The starting design is an 86-residue helical minibinder that rests mainly through its third and fourth helices on its target, a MerR family transcriptional regulator from Actinomycetes.

Starting design: GPPRTRAQIAAQLIPATRALLRKVERSGSPAAPRVARLARRMIRMLERGATIAQLIELVNRHDNRAIPEADEHLDDIFDIFKRILP

Target: MRIGELARLTGVSVRLLRYYEEQGLLTSRRAGGGHRHYTADAVATVARIRALLAAGLPTKVIRDVLPCAVGDGPEVDACVQDLLRRQLRDLDARIAELQAARASLGDLLDASERASAAMRTPA

Predicted complex (target, then binder):
């Protein structure tokens, strides 16, 4: 199918589909006449890309997951498990950073409140 | 480097989207009102901590209804958007 039909079937704009192709998430081939053609599998691939983006995965991770996920039925390949565990570790690291920043702000507020109390006139 | 937070994404993209909004409003293009509404909505979503998926769906929906006169402005929006996709 041509890119216009893929866009209609998926609800994804031609501009965004070309971006997916530039990122290596979607593949086309040249047919006679030089136009890009997509197999029927492309509809499922685009739906998968949208689902993985909705789950918060960056495009570089999605590129690595798609070959493993597309080949599986209801069960997930072990290579996908390792990738997902790495993504979770990265998220945990970001959560820890935010928690540390929150704690530092709390310490600054506490110090400010103590300083304000210490400057009050003795009774 | 480390993954960008939603707040870091917003701090990077809001000024760029505001600059584009001013460019669009001064352009006199027949598409300017529609593209300006998209840019304003992007800014509001970024201020509220929108996910990348929510921004993608907003841009995708407007791009599907684009007219040819909007193409330059939508290319500019997509260039801003590409900063968060890779």
């Amino acid at each position: 199918m041509r890119i216009g039909e893929l866009a209609r079937l998926t609800g994804v704009s031609v501009r965004l589909l070309r971006y997916y192709e530039e990122q290596g998430l979607l593949t086309s081939r040249r047919a006679g006449g030089g136009h890009r053609h997509y197999t029927a599998d492309a509809v499922a691939t685009v739906a998968r890309i949208r689902a993985l983006l909705a789950a918060g995965l960056p495009t570089k991770v999605i590129r690595d997951v798609l070959p493993c996920a597309v080949g599986d039925g209801p069960e997930v390949d072990a290579c996908v498990q390792d990738l997902l565990r790495r993504q979770l570790r990265d998220l945990d690291a970001r959560i820890a950073e935010l928690q540390a920043a929150r704690a530092s702000l709390g310490d600054l507020l506490d110090a400010s409140e103590r300083a304000s109390a210490a400057m009050r006139t003795p009774a | 480097g480390p993954p960008r937070t939603r707040a870091q994404i917003a701090a990077q993209l809001i000024p760029a989207t505001r600059a584009l909004l001013r460019k669009v409003e001064r352009s006199g293009s027949p598409a300017a009102p529609r593209v300006a509404r998209l840019a304003r909505r992007m800014i509001r979503m970024l201020e509220r901590g929108a996910t990348i998926a929510q921004l993608i769906e907003l841009v995708n929906r407007h791009d599907n209804r684009a007219i040819p006169e909007a193409d330059e402005h939508l290319d500019d929006i997509f260039d801003i958007f590409k900063r968060i996709l890779p």

On binder helix 3, Asn60 and Asn64 hydrogen-bond to the target backbone at Gly11 and Ser13, while Ile56 lies against target Leu16. The binder's Asp63, Asp71 and Asp75 form salt bridges with target Arg15, and Phe78 on helix 4 covers target Arg15, Leu16 and Tyr19. All structures and binding effects described here are calculated and await experimental testing. Each candidate is built from, and compared with, the best design so far, called the reference.

## Candidate 1: Ala39Leu + Leu85Ile

Ala39, on helix 2, has no persistent target contact, while Leu85, in the C-terminal loop, rests on target Tyr19. The pair is predicted to boost binding greatly and becomes the reference. Leu39 stays off the interface, Ile85 only grazes target Tyr19 and Gln23, and binder Phe81 now meets that tyrosine. This aromatic contact may explain the gain, though neither substitution can be credited alone.

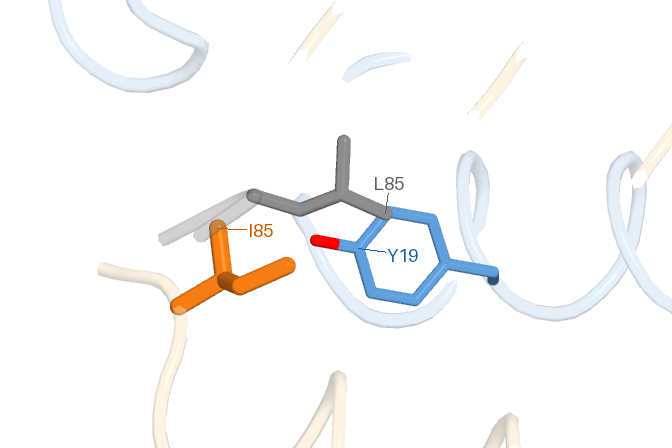
Leu85Ile beside target Tyr19, with the old side chain gray, the new one orange and the target blue. The close-ups each come from a single predicted structure, whose polar contacts are dashed; a bond that most other predictions lack is treated as absent in the text.

## Candidate 2: Pro3Asp

In the reference, Pro3 of the N-terminal loop brushes target Lys60. The substitution is expected to enhance affinity and is retained. Asp3 forms a salt bridge with the lysine, which probably outweighs the loss of packing between binder Asp71 and target Arg15.

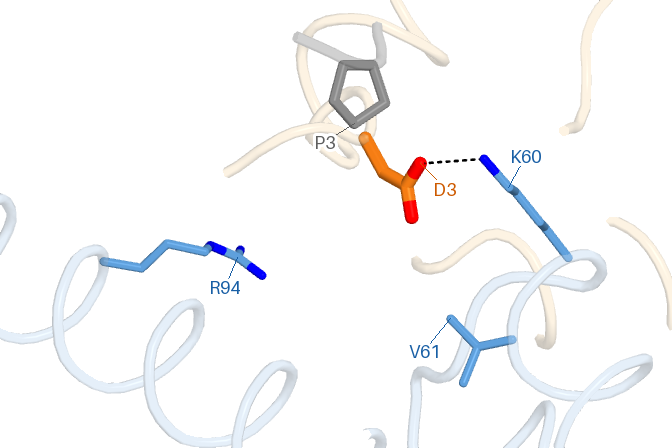
Pro3Asp with target Lys60, Val61 and Arg94.

## Candidate 3: Arg6Met + Asp63Phe

Arg6, on helix 1, lies near the similarly charged target Arg94; Asp63 hydrogen-bonds to target Ser13 and pairs with Arg15. The calculation strongly disfavors this candidate and yields no reliable pose. Losing the aspartate's polar contacts plausibly costs more than any relief of repulsion returns.

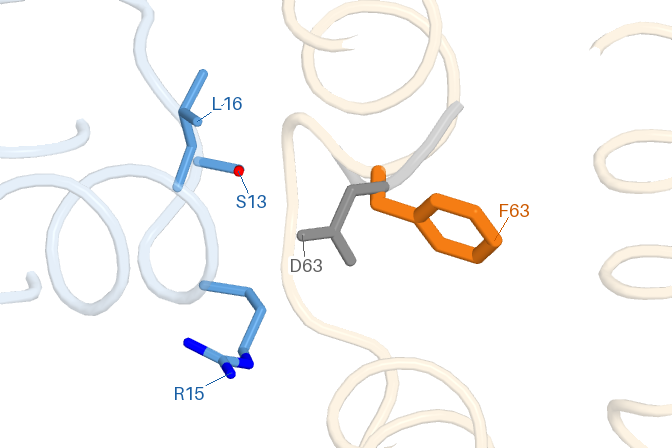
Asp63Phe with target Ser13, Arg15 and Leu16.

## Candidate 4: Asp3Gln + Asn64Tyr

Asp3 pairs with target Lys60, while Asn64 bonds to the target's Gly11 backbone and touches Ser13. The modelled interface deteriorates sharply, leaving the binder's placement uncertain. Glutamine lacks the charge for a salt bridge, and tyrosine may be too large beside the target loop.

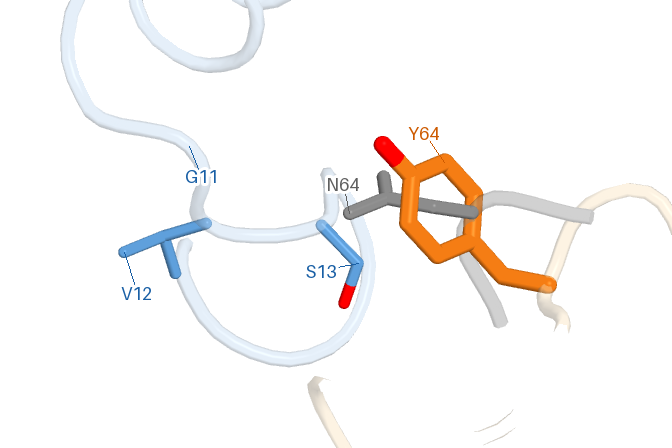
Asn64Tyr with target Gly11, Val12 and Ser13.

## Candidate 5: Asn64Ile + Asp75Tyr

Asn64 holds the target's Gly11 backbone, and Asp75, on helix 4, pairs with target Arg15. This combination underperforms badly in silico. No dependable complex emerges, perhaps because neither new side chain can reproduce the polar interaction it replaces.

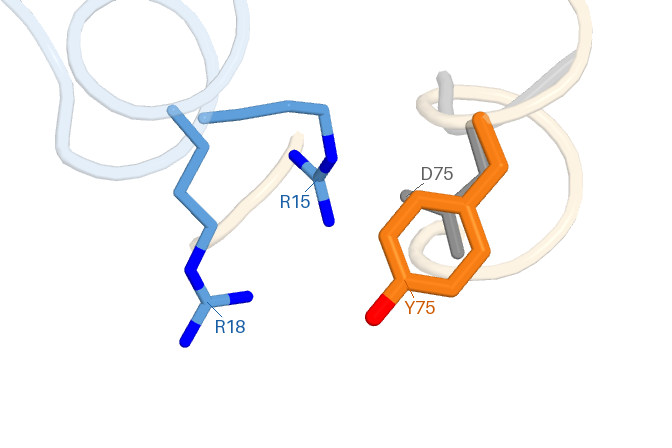
Asp75Tyr, overlaid on the reference pose, with target Arg15 and Arg18.

## Candidate 6: Phe81Leu

Phe81, on helix 4, lies against target Tyr19. Leucine is predicted to diminish binding substantially. It makes no lasting contact, and although binder Ile85 settles onto the tyrosine, Asp3 loses target Lys60 and binder Pro86 loses its backbone hydrogen bond to target Thr59. The phenyl ring may therefore help seat the binder as a whole.

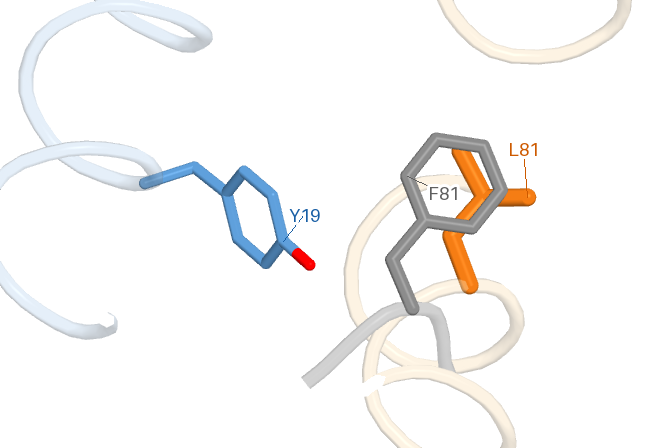
Phe81Leu with target Tyr19.

## Candidate 7: Asn60Asp

Asn60 bonds to the target backbone at Gly11 and Ser13 and touches Leu16. Its replacement is expected to reduce affinity severely, and no trustworthy pose is found. Aspartate has nearly the same shape but cannot donate a side-chain hydrogen bond, suggesting that this loop needs the neutral amide.

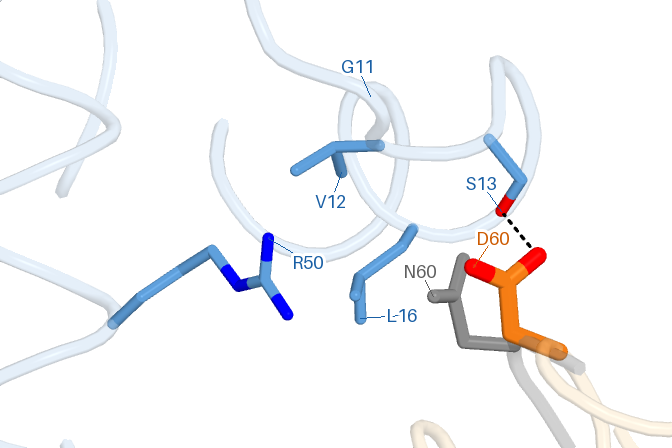
Asn60Asp with target Gly11, Ser13, Leu16 and Arg50.

## Candidate 8: Asn60Tyr + Ile85Tyr

Asn60 grips the same target loop, whereas Ile85 only skims target Tyr19, Gln23 and Thr59. The pair is heavily disfavored by the calculation, with no well-defined binding mode. Loss of the amide is again a likely cause, although Tyr85 may contribute.

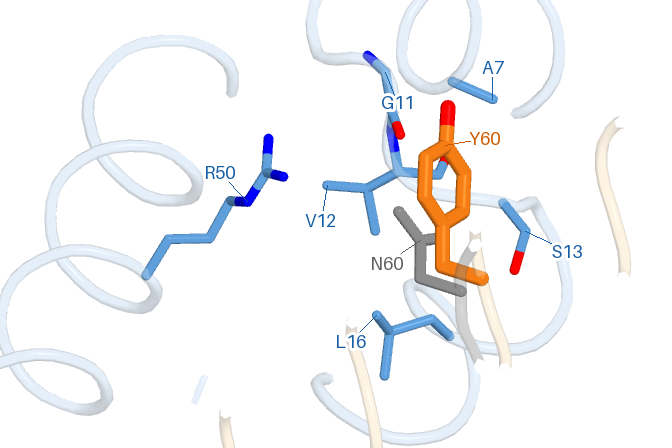
Asn60Tyr, overlaid on the reference pose, with target Gly11, Ser13 and Leu16.

## Candidate 9: Thr17Ile + Ala53Ser

Thr17, on helix 1, has no stable target contact; binder Ala53, on helix 3, touches target Leu53. The candidate outperforms the reference in silico, and both substitutions are carried forward. Ser53 keeps the leucine contact and adds a hydrogen bond to the backbone of target Ala54. That bond is a plausible explanation, but Ile17, still outside the interface, could act through the fold.

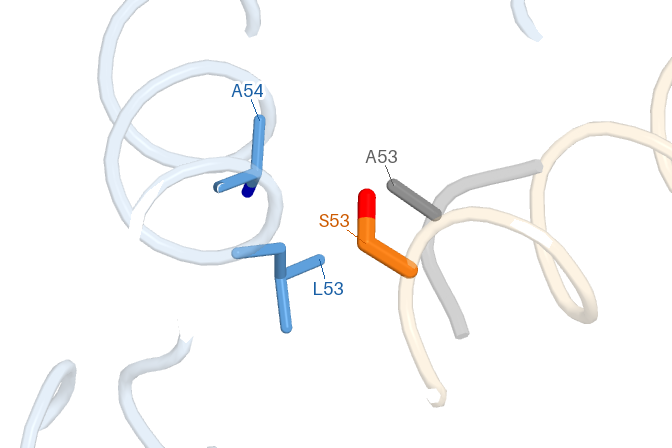
Ala53Ser with target Leu53 and Ala54.

## Candidate 10: Glu57Leu + Asp75Tyr

Glu57, on helix 3, forms a salt bridge with target Arg50, as Asp75 does with target Arg15. Replacing both is predicted to diminish binding greatly. The binder cannot be placed reliably, probably because it no longer complements these positive charges as well.

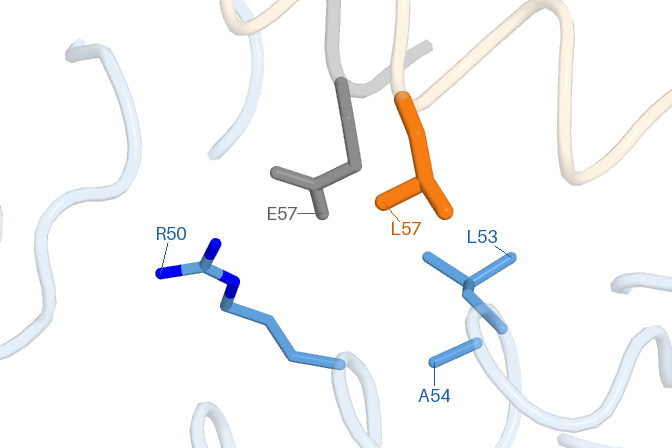
Glu57Leu with target Arg50, Leu53 and Ala54.

## Candidate 11: Asp63Ile

Asp63 engages both Ser13 and Arg15 of the target. With this substitution alone, the modelled interface deteriorates markedly and no credible pose remains. Isoleucine offers neither a charge nor a side-chain hydrogen-bond acceptor, and the site appears to depend on such chemistry.

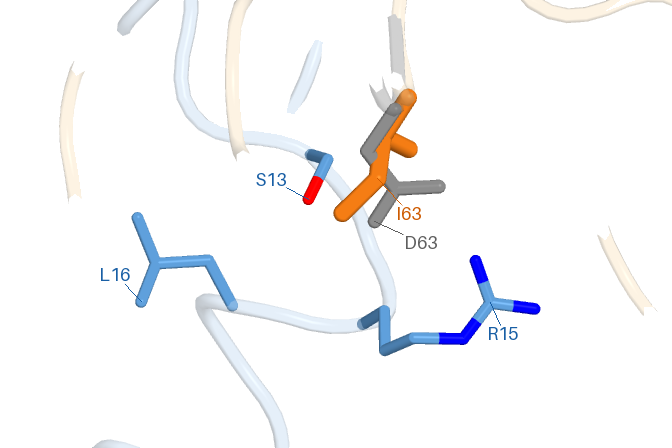
Asp63Ile, overlaid on the reference pose, with target Ser13, Arg15 and Leu16.

## Candidate 12: Phe78Gln + Pro86Gln

Phe78 covers target Arg15, Leu16 and Tyr19, and the backbone of the terminal Pro86 bonds to target Thr59. The glutamines are expected to reduce affinity steeply, and the complex is left undefined. Removing a broad nonpolar surface seems the likelier cause, though the two effects are not separated.

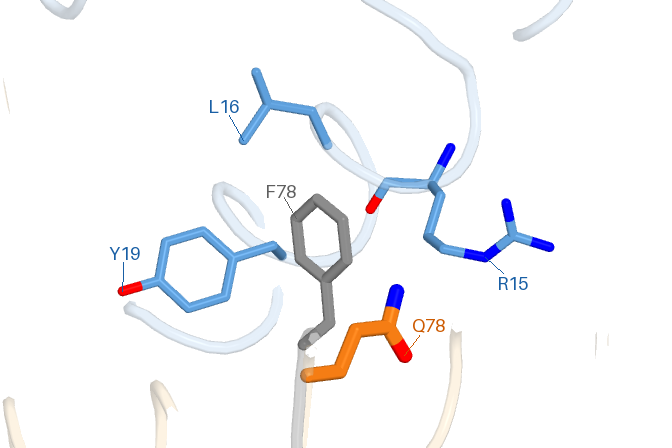
Phe78Gln, overlaid on the reference pose, with target Arg15, Leu16 and Tyr19.

## Candidate 13: Phe81Ile

Here the ring that meets target Tyr19 gives way to a β-branched side chain. The candidate underperforms in silico. Ile81 still reaches the tyrosine, unlike leucine, which may explain its smaller penalty, but it presumably matches that surface less well than a flat ring.

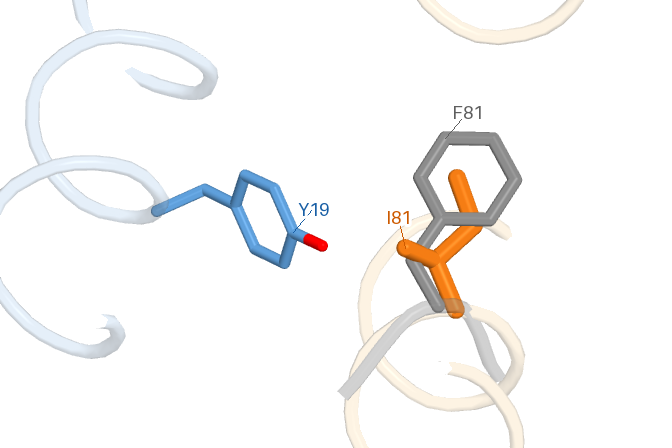
Phe81Ile with target Tyr19.

## Candidate 14: Gly49Ala + Asp63Asn

Gly49 occupies a binder loop without sustained target contact, while Asp63 links target Ser13 and Arg15. The pair is strongly disfavored by the calculation and gives no secure pose. Asparagine keeps the size but loses the salt-bridging charge; alanine might also strain the loop.

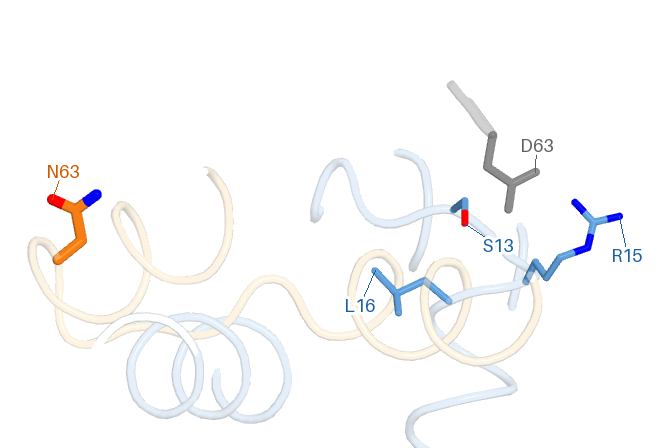
Asp63Asn, overlaid on the reference pose, with target Ser13, Arg15 and Leu16.

## Candidate 15: Phe81Tyr

This substitution adds a hydroxyl to the ring facing target Tyr19. It is predicted to diminish binding sharply. Tyr81 hydrogen-bonds to target Ser13 and contacts Arg15, Leu16 and Tyr19, but the binder shifts. Its Ser53 and Ile56 come off target Leu53 and Leu16, respectively, and Asp71 loses its salt bridge to target Arg15. Satisfying the hydroxyl apparently sacrifices a better overall arrangement.

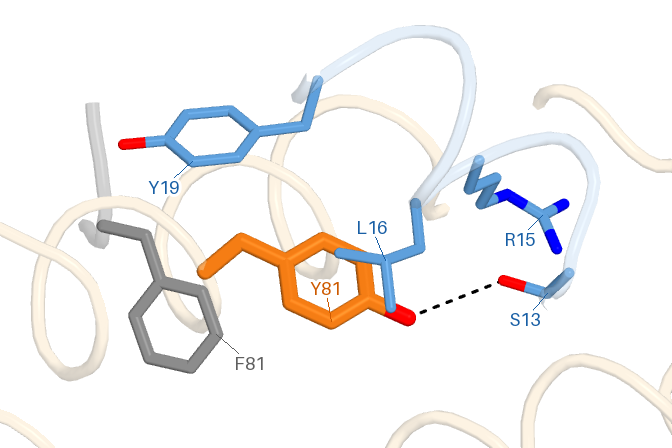
Phe81Tyr with target Ser13, Arg15, Leu16 and Tyr19.

## Candidate 16: Thr51Trp + Asp63Glu

Thr51, in a binder loop, has no regular target partner; Asp63 contacts target Ser13 and Arg15. In silico, the candidate underperforms by a wide margin. Yet Glu63 preserves the aspartate's interactions, Trp51 reaches target Gly56 and Leu91, and binder Ser53 gains a bond to the target's Leu53 backbone. Only the packing of binder Asn64 against target Ser13 is lost, so the contacts do not readily explain the result.

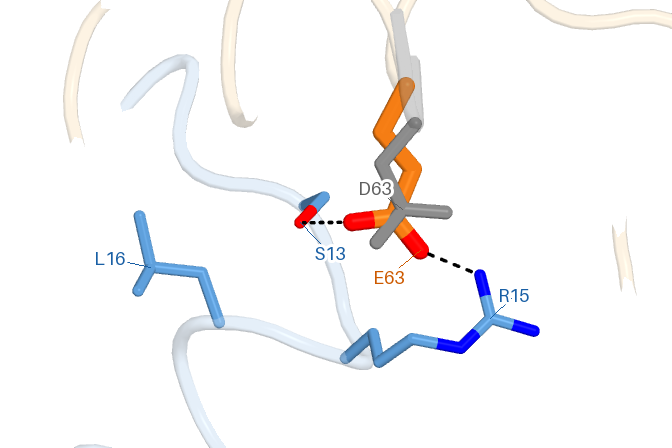
Asp63Glu with target Ser13, Arg15 and Leu16.

## Candidate 17: Asp3Asn + Leu74Val

Asp3 pairs with target Lys60, and Leu74, on helix 4, leans on target Arg15. The combination is expected to reduce affinity. Val74 still touches the arginine, whereas Asn3 has no consistent partner. The missing salt bridge is the probable cause, although the shorter valine may share responsibility.

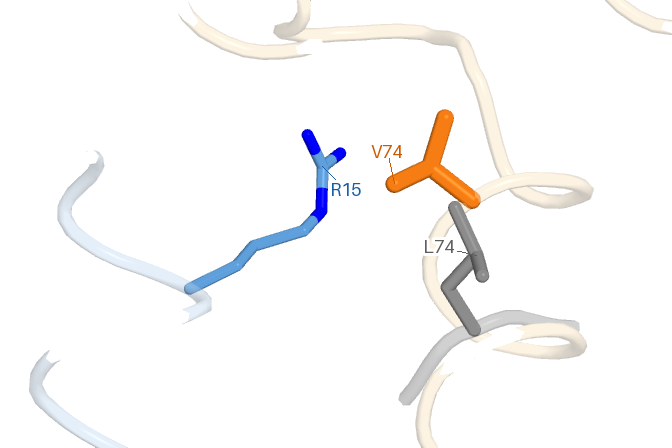
Leu74Val with target Arg15.

## The final design and the target's preferences

The best design is candidate 9, which carries Pro3Asp + Thr17Ile + Ala39Leu + Ala53Ser + Leu85Ile and far outperforms the starting design in silico, with a confidently modelled interface.

Final design: GPDRTRAQIAAQLIPAIRALLRKVERSGSPAAPRVARLLRRMIRMLERGATISQLIELVNRHDNRAIPEADEHLDDIFDIFKRIIP

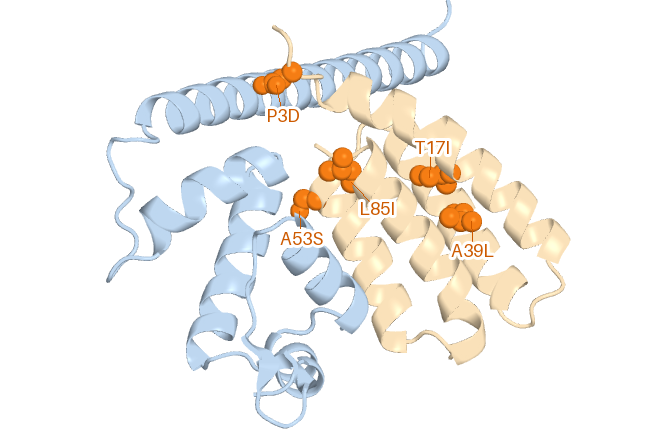
The final complex, with the target pale blue, the binder pale orange and side chains that differ from the start as orange spheres.

The predictions favor a binder that meets the target's basic residues with acids: Asp63, Asp71 and Asp75 around target Arg15, Glu57 opposite Arg50, and Asp3 opposite Lys60. They also favor compact, neutral hydrogen-bonding side chains against the target backbone, namely Asn60 and Asn64 at the Gly11 to Ser13 loop and possibly Ser53 beside target Ala54. Nonpolar contact comes from the binder's Ile56, Leu74, Phe78 and Phe81, spread over target Arg15, Leu16 and Tyr19. The evidence is most direct for binder Asp3, Asn60, Asp63 and Phe81, whose positions are each varied alone.

The calculations argue against a charge at binder position 60, bulky or hydrophobic residues facing the target loop, removal of the interface acids, and aliphatic or hydroxylated replacements for Phe81. Additional contacts alone do not ensure better predicted binding, and the favored designs leave these central residues intact while adjusting the positions around them.